An arginine on a helix of NHP1, a high mobility group protein homolog from Apicomplexa, is our landmark. In the starting model, three side chains of a 91-residue minibinder gathered around it, two aromatic and one acidic. All the structures and binding effects here were computed, and none was measured.

Here was the target: MAGASDRTGVRRPRKAKKDPNAPKRALSSYMFFAKEKRVEIIAENPEIAKDVAAIGKMIGAAWNALSDEEKKPYERMSDEDRVRYEREKAEYAQRKV

And here was the starting binder: GVSEKDLRYVAFEFEVLFEEEGDKLSDEELIEEVLDILQQFLRSEFGVSRSEFRRFVGQFDRSDLLEAFMNDPEDAIFDFVDDFEDFLEAQ

Predicted structure:
């Protein structure tokens, strides 16, 4: 509810716990890239493996350096994951009969 | 300002933490790891001092904070940053 702020209405009383059986949200193309790139960055720079902020900035910079063509495989992954999510969401909604 | 990409990445790092350490660490140890990540992130994005960070997080029940991040780290990080921006405005 208050994913934005307490004043907009659903956020700062405790939130209902998420149903662990609800389907996981679809990942963006950036997140598919980030999961892959994180592994590479840590392998090449093991001394910063715990520096979440530094790794995140390196991933962002690497993403911004990609051409539109280089982003396409990740966009396809994201599109496929959206199809998976919509299927699972529909199946989950049927179980709430 | 803070990008959605950076927030989603931090949420992913919390998922990794809980997957790798959730069965191995006590709740107290887990919240300390969560606070370390949050402090790094707020320092990187806002230049927060250690004392500002401690004042801000001191407003939260530690158990509730851990529960929020374990339950839905993406929602939790978006809310946490929103609360921090409100905290800065109140200063």
């Amino acid at each position: 509810m208050a994913g934005a702020s307490d004043r907009t209405g659903v956020r700062r009383p405790r939130k209902a716990k998420k149903d662990p059986n609800a389907p996981k949200r679809a990942l963006s193309s950036y997140m598919f890239f980030a999961k892959e790139k994180r592994v590479e960055i840590i392998a090449e720079n093991p001394e910063i493996a715990k520096d979440v902020a530094a790794i995140g900035k390196m991933i962002g910079a690497a993403w911004n350096a990609l051409s539109d063509e280089e982003k396409k495989p990740y966009e396809r992954m994201s599109d496929e994951d959206r199809v998976r999510y919509e299927r699972e969401k529909a199946e989950y909604a049927q179980r709430k009969v | 300002g803070v990008s959605e990409k950076d927030l989603r990445y931090v949420a992913f790092e919390f998922e990794v933490l809980f997957e790798e350490e959730g069965d191995k660490l006590s709740d107290e140890e887990l919240i300390e790891e969560v606070l370390d990540i949050l402090q790094q992130f707020l320092r990187s994005e806002f230049g927060v001092s250690r004392s500002e960070f401690r004042r801000f997080v001191g407003q939260f029940d530690r158990s509730d904070l851990l529960e929020a991040f374990m339950n839905d780290p993406e929602d939790a990080i978006f809310d946490f940053v929103d609360d921090f921006e409100d905290f800065l405005e109140a200063q």

That arginine was the target's Arg38, and its partners were Tyr9, Phe12 and Glu13 on the binder's first helix. The binder's second helix lay against target Val52, while its fourth and fifth helices offered acidic side chains to a basic loop near the target's N terminus. A script chose the swaps, making each mutant from the best design so far, which I'll call the template. Every swap refers to the binder.

## Mutant 1: position 37

We begin with p.Ile37Glu, in the second helix, where isoleucine had rested against target Val52. The swap was expected to weaken binding greatly. The mutant could not be placed reliably on the target, so I can only infer that a charged carboxylate made a poor neighbour for a hydrophobic valine. The starting design remained the template.

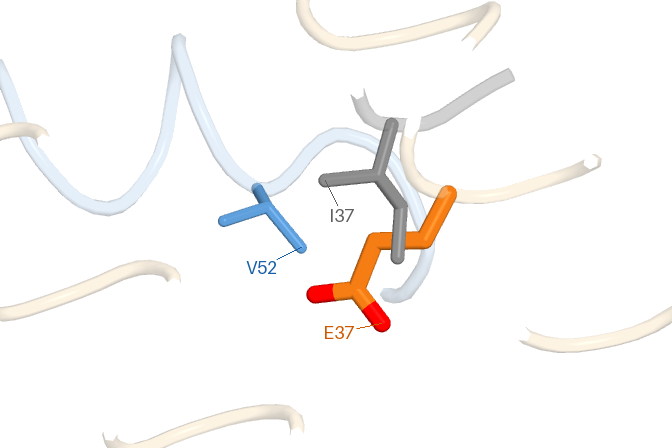
Here is p.Ile37Glu beside target Val52, with the old side chain in gray, the new one in orange and the target in blue. Here and below, any dashes link polar atoms that lie close in one sampled model; the text goes by what most predictions agree on, which may be fewer bonds.

## Mutant 2: positions 6, 13 and 79

Next came p.Asp6Pro and p.Glu13Arg in the first helix, with p.Asp79Phe in the fifth. All three acids had formed salt bridges to the target: the first to Lys57, the second to Arg38, the third to Arg12 and Lys15. This variant was one to drop, predicted to bind far worse. No dependable pose emerged. Lost charge pairs, repulsion between arginines and a proline in a helix were all plausible causes.

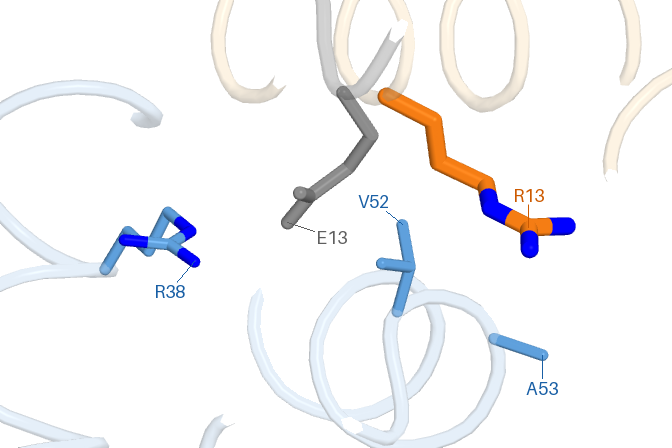
The p.Glu13Arg swap is shown with target Arg38, Val52 and Ala53.

## Mutant 3: positions 9, 16 and 64

This mutant combined p.Tyr9Phe and p.Val16Leu in the first helix with p.Asp64Glu in the fourth. Tyr9 had hydrogen-bonded to target Arg38 and nestled among Val52, Ile55, Gly56 and Ile59. Binder Val16 had grazed the same arginine, and Asp64 had paired with target Arg14. With these swaps present, modelled binding appeared sharply diminished, and the template stayed. The complex was too uncertain to assign blame to any one swap.

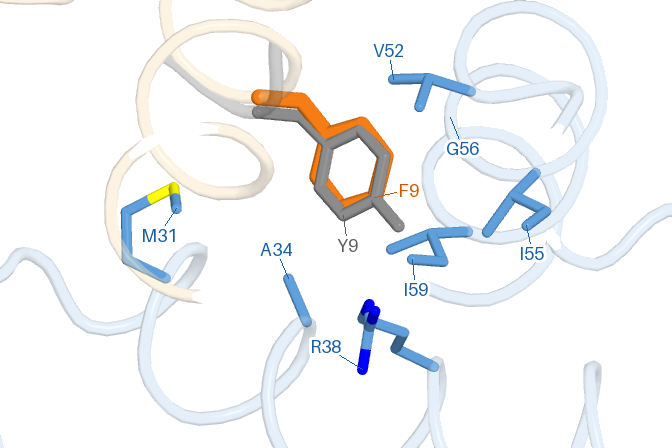
The p.Tyr9Phe swap is shown among target residues including Arg38, Val52 and Ile59.

## Mutant 4: position 8

In the first helix, p.Arg8Phe replaced an arginine that had only brushed target Met31. On this binder, the swap was predicted to give tighter binding, and the mutant became the template. The new ring lay against Met31, although binder Tyr9 lost its contact with target Ile55. Methionine pairs well with aromatic rings, and shedding a positive charge near a basic target may also have helped.

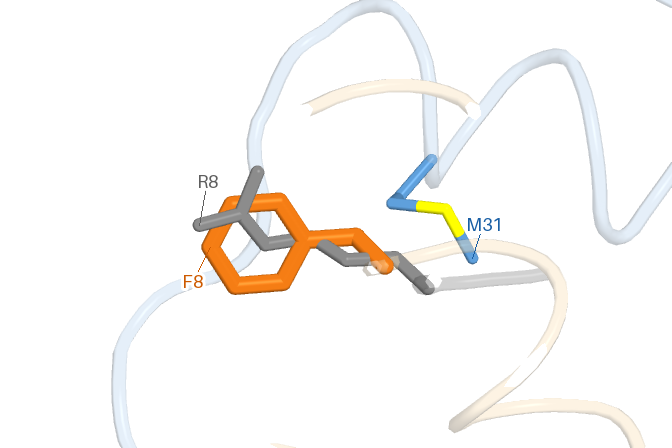
The p.Arg8Phe swap is shown beside target Met31.

## Mutant 5: position 8

Then p.Phe8Glu exchanged that ring on target Met31 for an acid. In the model, this rendered the binder about as sticky as before, so Phe8 stayed. Glutamate still leaned on Met31 and added a hydrogen bond to target Ser28. Evidently a ring was not essential; contact with the methionine, or simply the arginine's absence, may have been what counted.

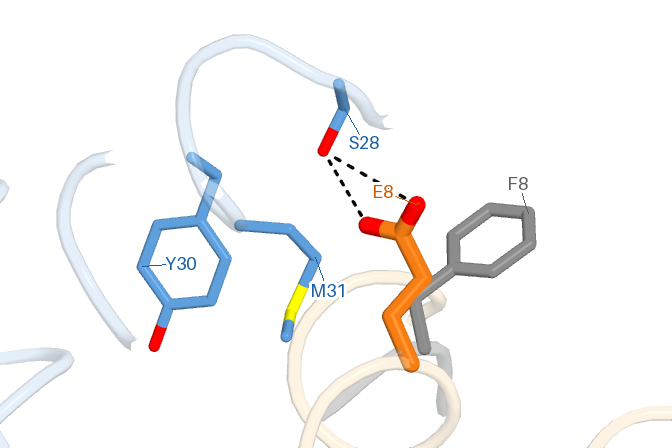
The p.Phe8Glu swap is shown with target Ser28, Tyr30 and Met31.

## Mutant 6: position 9

Now p.Tyr9Phe came alone. In this template, the tyrosine had sat against target Ala34, Arg38, Gly56 and Ile59. Removing its hydroxyl was expected to weaken binding severely, and the swap was discarded. There was no trustworthy pose to inspect. It is tempting to blame a lost hydrogen bond, but this template had shown no steady one from Tyr9, so the contacts did not explain the result.

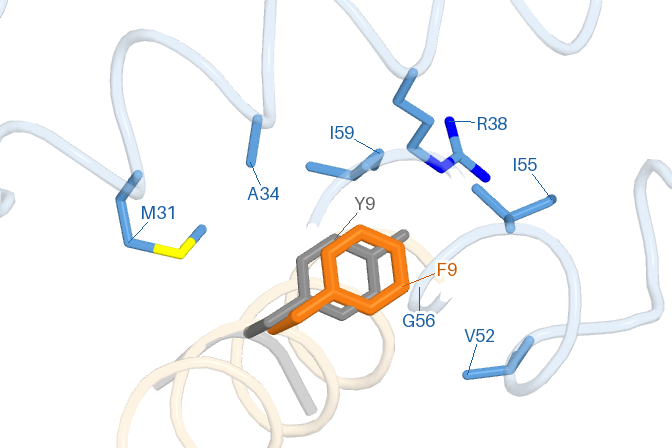
The p.Tyr9Phe swap is shown among target residues including Ala34, Arg38, Gly56 and Ile59.

## Mutant 7: position 72

In the loop between the binder's fourth and fifth helices, p.Asp72Ser removed an aspartate that had paired with target Arg25. The variant was dropped, with worse predicted binding. Serine made only glancing contact with target Lys18, which suggested that this basic neighbourhood favored a negative charge.

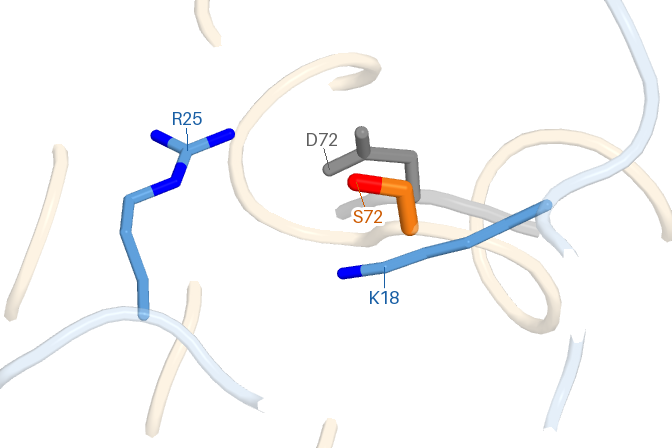
The p.Asp72Ser swap is shown with target Lys18 and Arg25.

## Mutant 8: position 40

In the second helix, p.Gln40Asn shortened an amide side chain by one carbon. Glutamine had touched target Asp51 and hydrogen-bonded to the target backbone at Lys50, Val52 and Ala53. With asparagine present, computed binding appeared enhanced, and the swap joined Phe8 in the template. Asn40 kept the Ala53 bond and made one to Asp51, while binder Tyr9 traded target Ala34 for Ile55. Perhaps the shorter amide fitted this spot more comfortably.

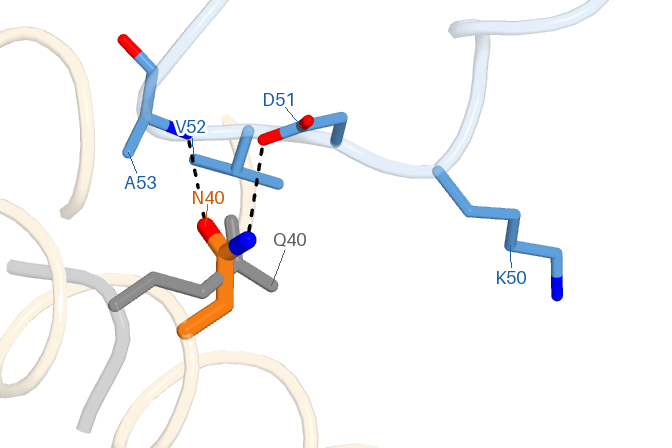
The p.Gln40Asn swap is shown with target Lys50, Asp51, Val52 and Ala53.

## Mutant 9: positions 40, 45 and 80

Here p.Asn40Trp came with p.Glu45Asp and p.Phe80Glu. Asn40 had bonded to target Asp51 and Ala53, and Glu45, on the same binder helix, to target Lys57. Phe80, in the fifth helix, had no lasting target partner. For this trio, the prediction was much looser binding, and the template stood. No credible complex formed. Tryptophan may have been too bulky for the amide's place, though its effect was not isolated.

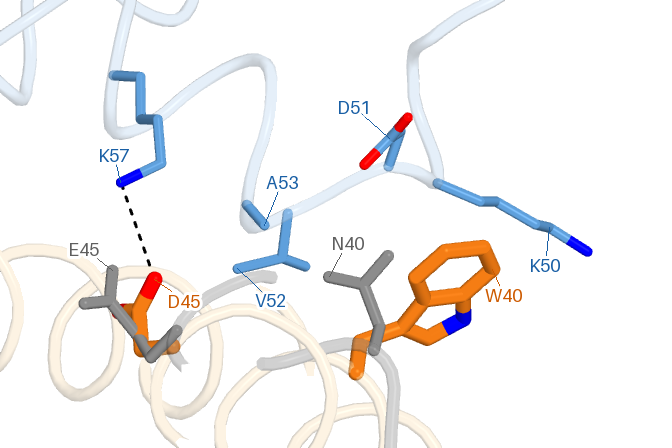
The p.Asn40Trp and p.Glu45Asp swaps are shown with target residues including Asp51, Ala53 and Lys57.

## Mutant 10: positions 9, 16 and 40

This mutant carried p.Tyr9Ala, p.Val16Glu and p.Asn40Val. Binder Tyr9 and Val16 had both pressed against target Arg38, with the tyrosine also hydrogen-bonding to it, and Asn40 had held target Asp51 and Ala53. The swaps rendered the modelled binder far less sticky and were set aside. Its placement was uncertain, but alanine could hardly fill a ring's space, and valine's side chain could not form hydrogen bonds. Either might have contributed.

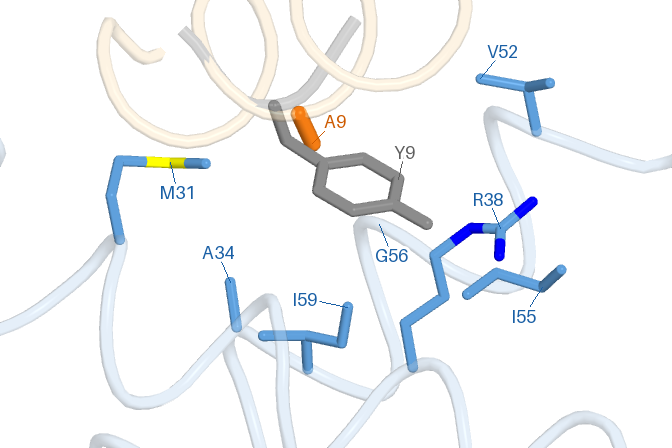
The p.Tyr9Ala swap is shown with the mutant laid onto the template's pose, near target Arg38, Ile55, Gly56 and Ile59.

## Mutant 11: positions 37, 45 and 60

Next were p.Ile37Val, p.Glu45Asp and, in a loop, p.Phe60Arg. The old residues had met target Val52, Lys57 and Ala4, respectively. The combination was expected to weaken binding and was not kept. Valine still reached Val52, but the other two held no steady target contact. The binder also shifted, and its Asp83 lost a salt bridge to target Arg12. Aspartate's shorter reach toward Lys57 may have been part of the cost.

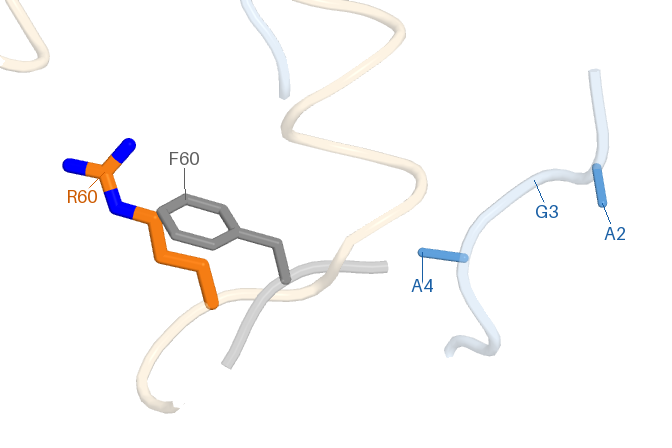
The p.Phe60Arg swap is shown with target Ala2, Gly3 and Ala4.

## Mutant 12: positions 40, 71 and 80

Then came p.Asn40Ile, p.Asn71Gln and p.Phe80Ile. Asn40 had bonded to target Asp51 and Ala53; Asn71, in the fourth helix, had touched target Lys17 and bonded to the Lys18 backbone; binder Phe80 had no steady partner. As for binding, it was predicted to be far looser, so the template stayed. The pose moved, and both former asparagine positions kept some packing but lost their hydrogen bonds. Those losses plausibly outweighed a new salt bridge from binder Asp72 to target Lys18.

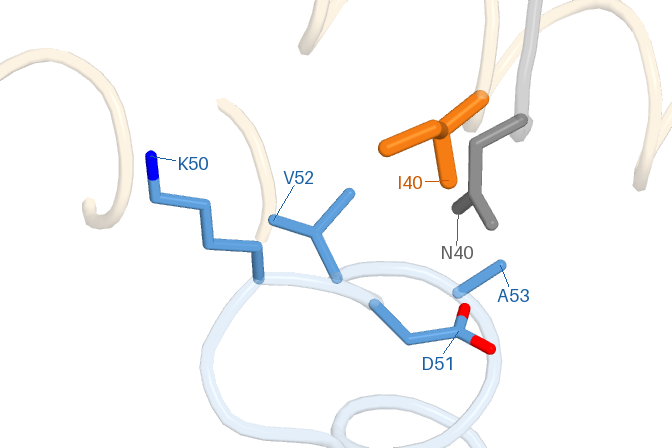
The p.Asn40Ile swap is shown with target Lys50, Asp51, Val52 and Ala53.

## Mutant 13: position 64

On its own, p.Asp64Glu lengthened an acid that, in this template, had just skimmed target Ser5. In its presence, predicted binding appeared essentially unaffected, and Asp64 was retained. Yet glutamate formed salt bridges with target Arg11 and Arg14. Charge pairs with a flexible loop may earn little, because water competes for them and holding the loop still has a cost.

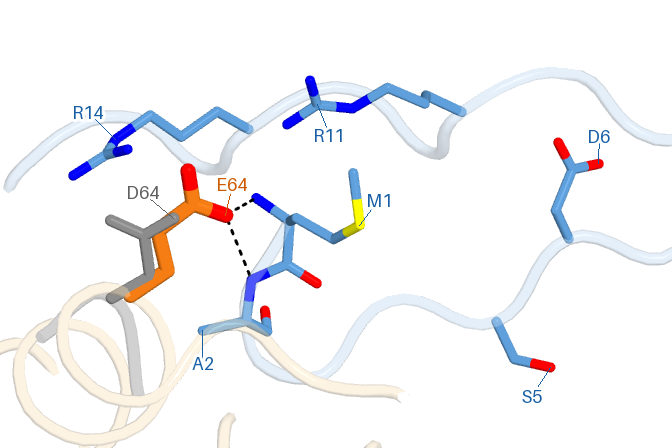
The p.Asp64Glu swap is shown with target residues including Ser5, Arg11 and Arg14.

## Mutant 14: positions 5, 12 and 16

Three swaps ran along the first helix: p.Lys5Asn, p.Phe12Tyr and p.Val16Leu. On the target, the lysine had touched Tyr30, the phenylalanine Met31, Lys35 and Arg38, and the valine Arg38. For this set, the prediction was tighter binding, and all three entered the template.

Those partners were largely preserved, although binder Tyr12 and Glu13 did not pack against Arg38. Binder Asp64 gained a salt bridge to target Arg14, while binder Glu33 lost one to target Lys50. Leucine may have covered the arginine better, or removing lysine may have eased repulsion, but no single swap could take the credit.

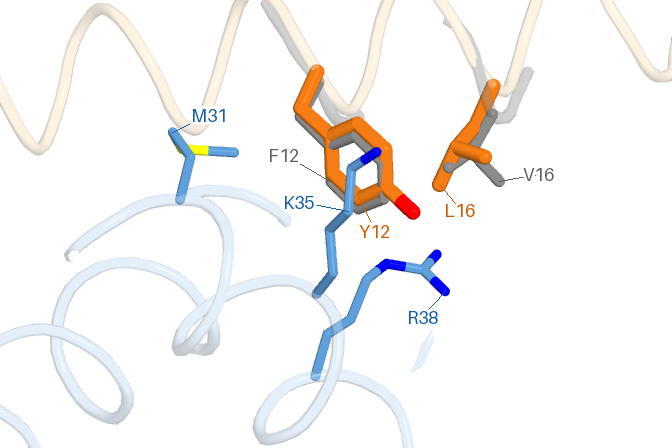
The p.Phe12Tyr and p.Val16Leu swaps are shown with target Met31, Lys35 and Arg38.

## Mutant 15: position 83

In the fifth helix, p.Asp83Glu extended an acid that had paired with target Arg12. This left the modelled binder neither noticeably more nor less sticky, and Asp83 stayed. Glutamate found no lasting partner, so that bridge seemed dispensable, perhaps because binder Asp79 also engaged the same arginine.

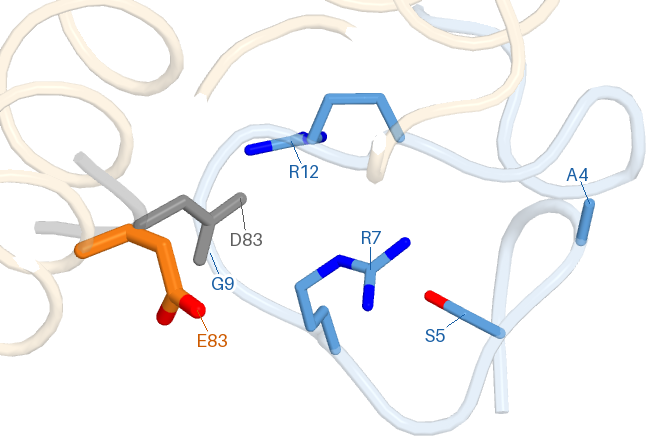
The p.Asp83Glu swap is shown with target residues including Ser5, Arg7 and Arg12.

## Mutant 16: positions 9, 59 and 71

Here p.Tyr9Phe accompanied p.Gln59Leu and p.Asn71Asp. Tyr9 had hydrogen-bonded to target Arg38; Gln59, in the third helix, had grazed target Ser5 and Arg7; and Asn71 had bonded to the target backbone at Ala16 and Lys18. The swaps were expected to leave binding about as it was, and were not carried forward.

Phe9 kept the ring's packing and added target Val52, Leu59 brushed target Val10, and Asp71 kept the Lys18 bond. Target Lys57 lost its bridges to binder Asp6 and Glu45 but gained a hydrogen bond from Ser44. With binder Tyr12 and Glu13 now resting on Arg38, gains and losses may have balanced.

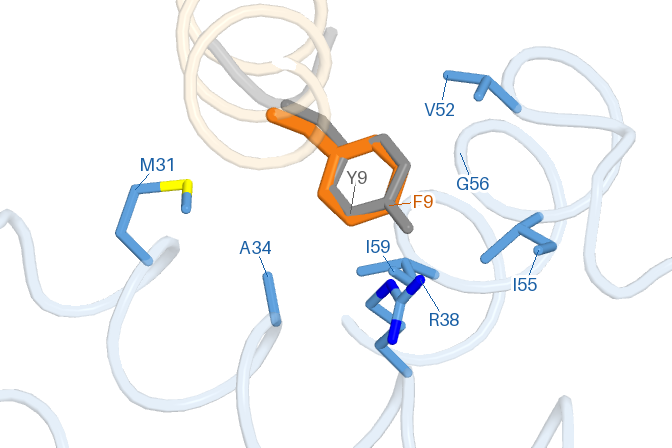
The p.Tyr9Phe swap is shown among target residues including Arg38, Val52 and Ile55.

## Mutant 17: position 60

The loop swap p.Phe60Leu replaced a ring that had scarcely reached target Ser5. The variant brought no real predicted gain or loss, and the template stood. Leucine made no steady target contact, suggesting that this position contributed little to the template's interface.

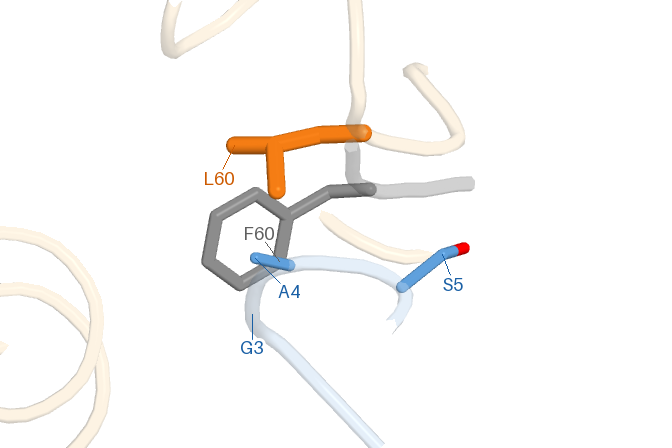
The p.Phe60Leu swap is shown with target Gly3, Ala4 and Ser5.

## Mutant 18: position 41

In the second helix, p.Phe41Leu changed a residue in faint contact with target Ala53. With leucine present, computed binding appeared much the same, so Phe41 remained. The contact stayed faint, and binder Tyr12 settled against target Arg38. Either hydrophobic side chain seemed adequate here.

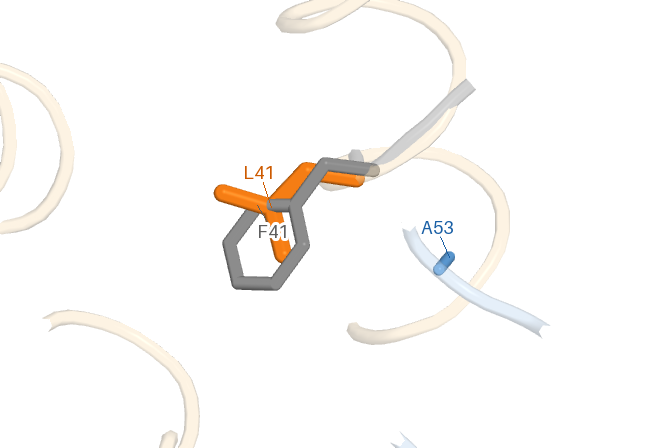
The p.Phe41Leu swap is shown beside target Ala53.

## Mutant 19: position 9

The single swap p.Tyr9Phe was made on the current template, where tyrosine had hydrogen-bonded to target Arg38 and lain against Ile55, Gly56 and Ile59. On this binder, predicted binding was about equal to the template's, and Tyr9 stayed. Phenylalanine kept the packing and added target Val52. Binder Tyr12 and Glu13 closed onto Arg38, and binder Gln59 met target Val10.

Recall how costly the same swap had looked in mutant 6. The intervening changes at binder positions 5, 12, 16 and 40 may have made the hydroxyl dispensable.

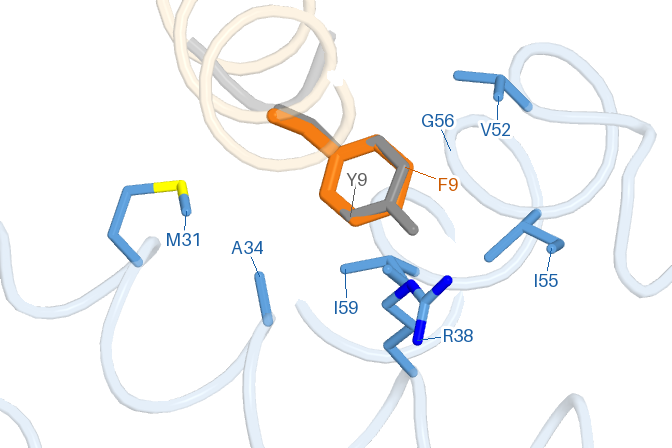
The p.Tyr9Phe swap is shown among target residues including Arg38, Val52, Ile55, Gly56 and Ile59.

## What the target favored

The best design was mutant 14, carrying p.Lys5Asn, p.Arg8Phe, p.Phe12Tyr, p.Val16Leu and p.Gln40Asn. It was predicted to bind far better than the starting design, with a confidently modelled interface.

Its sequence was: GVSENDLFYVAYEFELLFEEEGDKLSDEELIEEVLDILQNFLRSEFGVSRSEFRRFVGQFDRSDLLEAFMNDPEDAIFDFVDDFEDFLEAQ

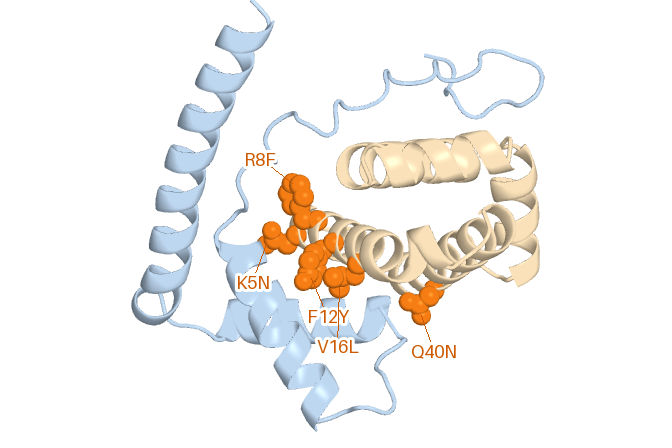
The whole final complex is shown with the target in pale blue, the binder in pale orange and the side chains that differ from the start as orange spheres.

So what should you take away? The predictions favored a first helix that surrounded target Arg38 and its neighbours, with aromatic rings at binder positions 9 and 12, an acid at 13 and a hydrophobic side chain at 16. Tyrosine was the safer choice at 9, since phenylalanine was tolerated only in the later template. At 8, phenylalanine or glutamate against target Met31 served better than arginine.

On the second helix, they favored a hydrophobic residue at 37 against target Val52, and asparagine at 40 for hydrogen bonds to target Asp51 and Ala53. Binder Asp6 and Glu45 paired with target Lys57. Along the target's basic loop, binder Asn71 held the backbone while acids met the positive side chains, with the clearest evidence for Asp72; gaining or losing bridges at binder positions 64 and 83 changed little.

The predictions argued against burying a charge at 37 or removing the acid at 72. Less directly, because the swaps came in groups, they also argued against a tiny residue at 9, a positive charge at 13, and a bulky or hydrophobic replacement for the small amide at 40.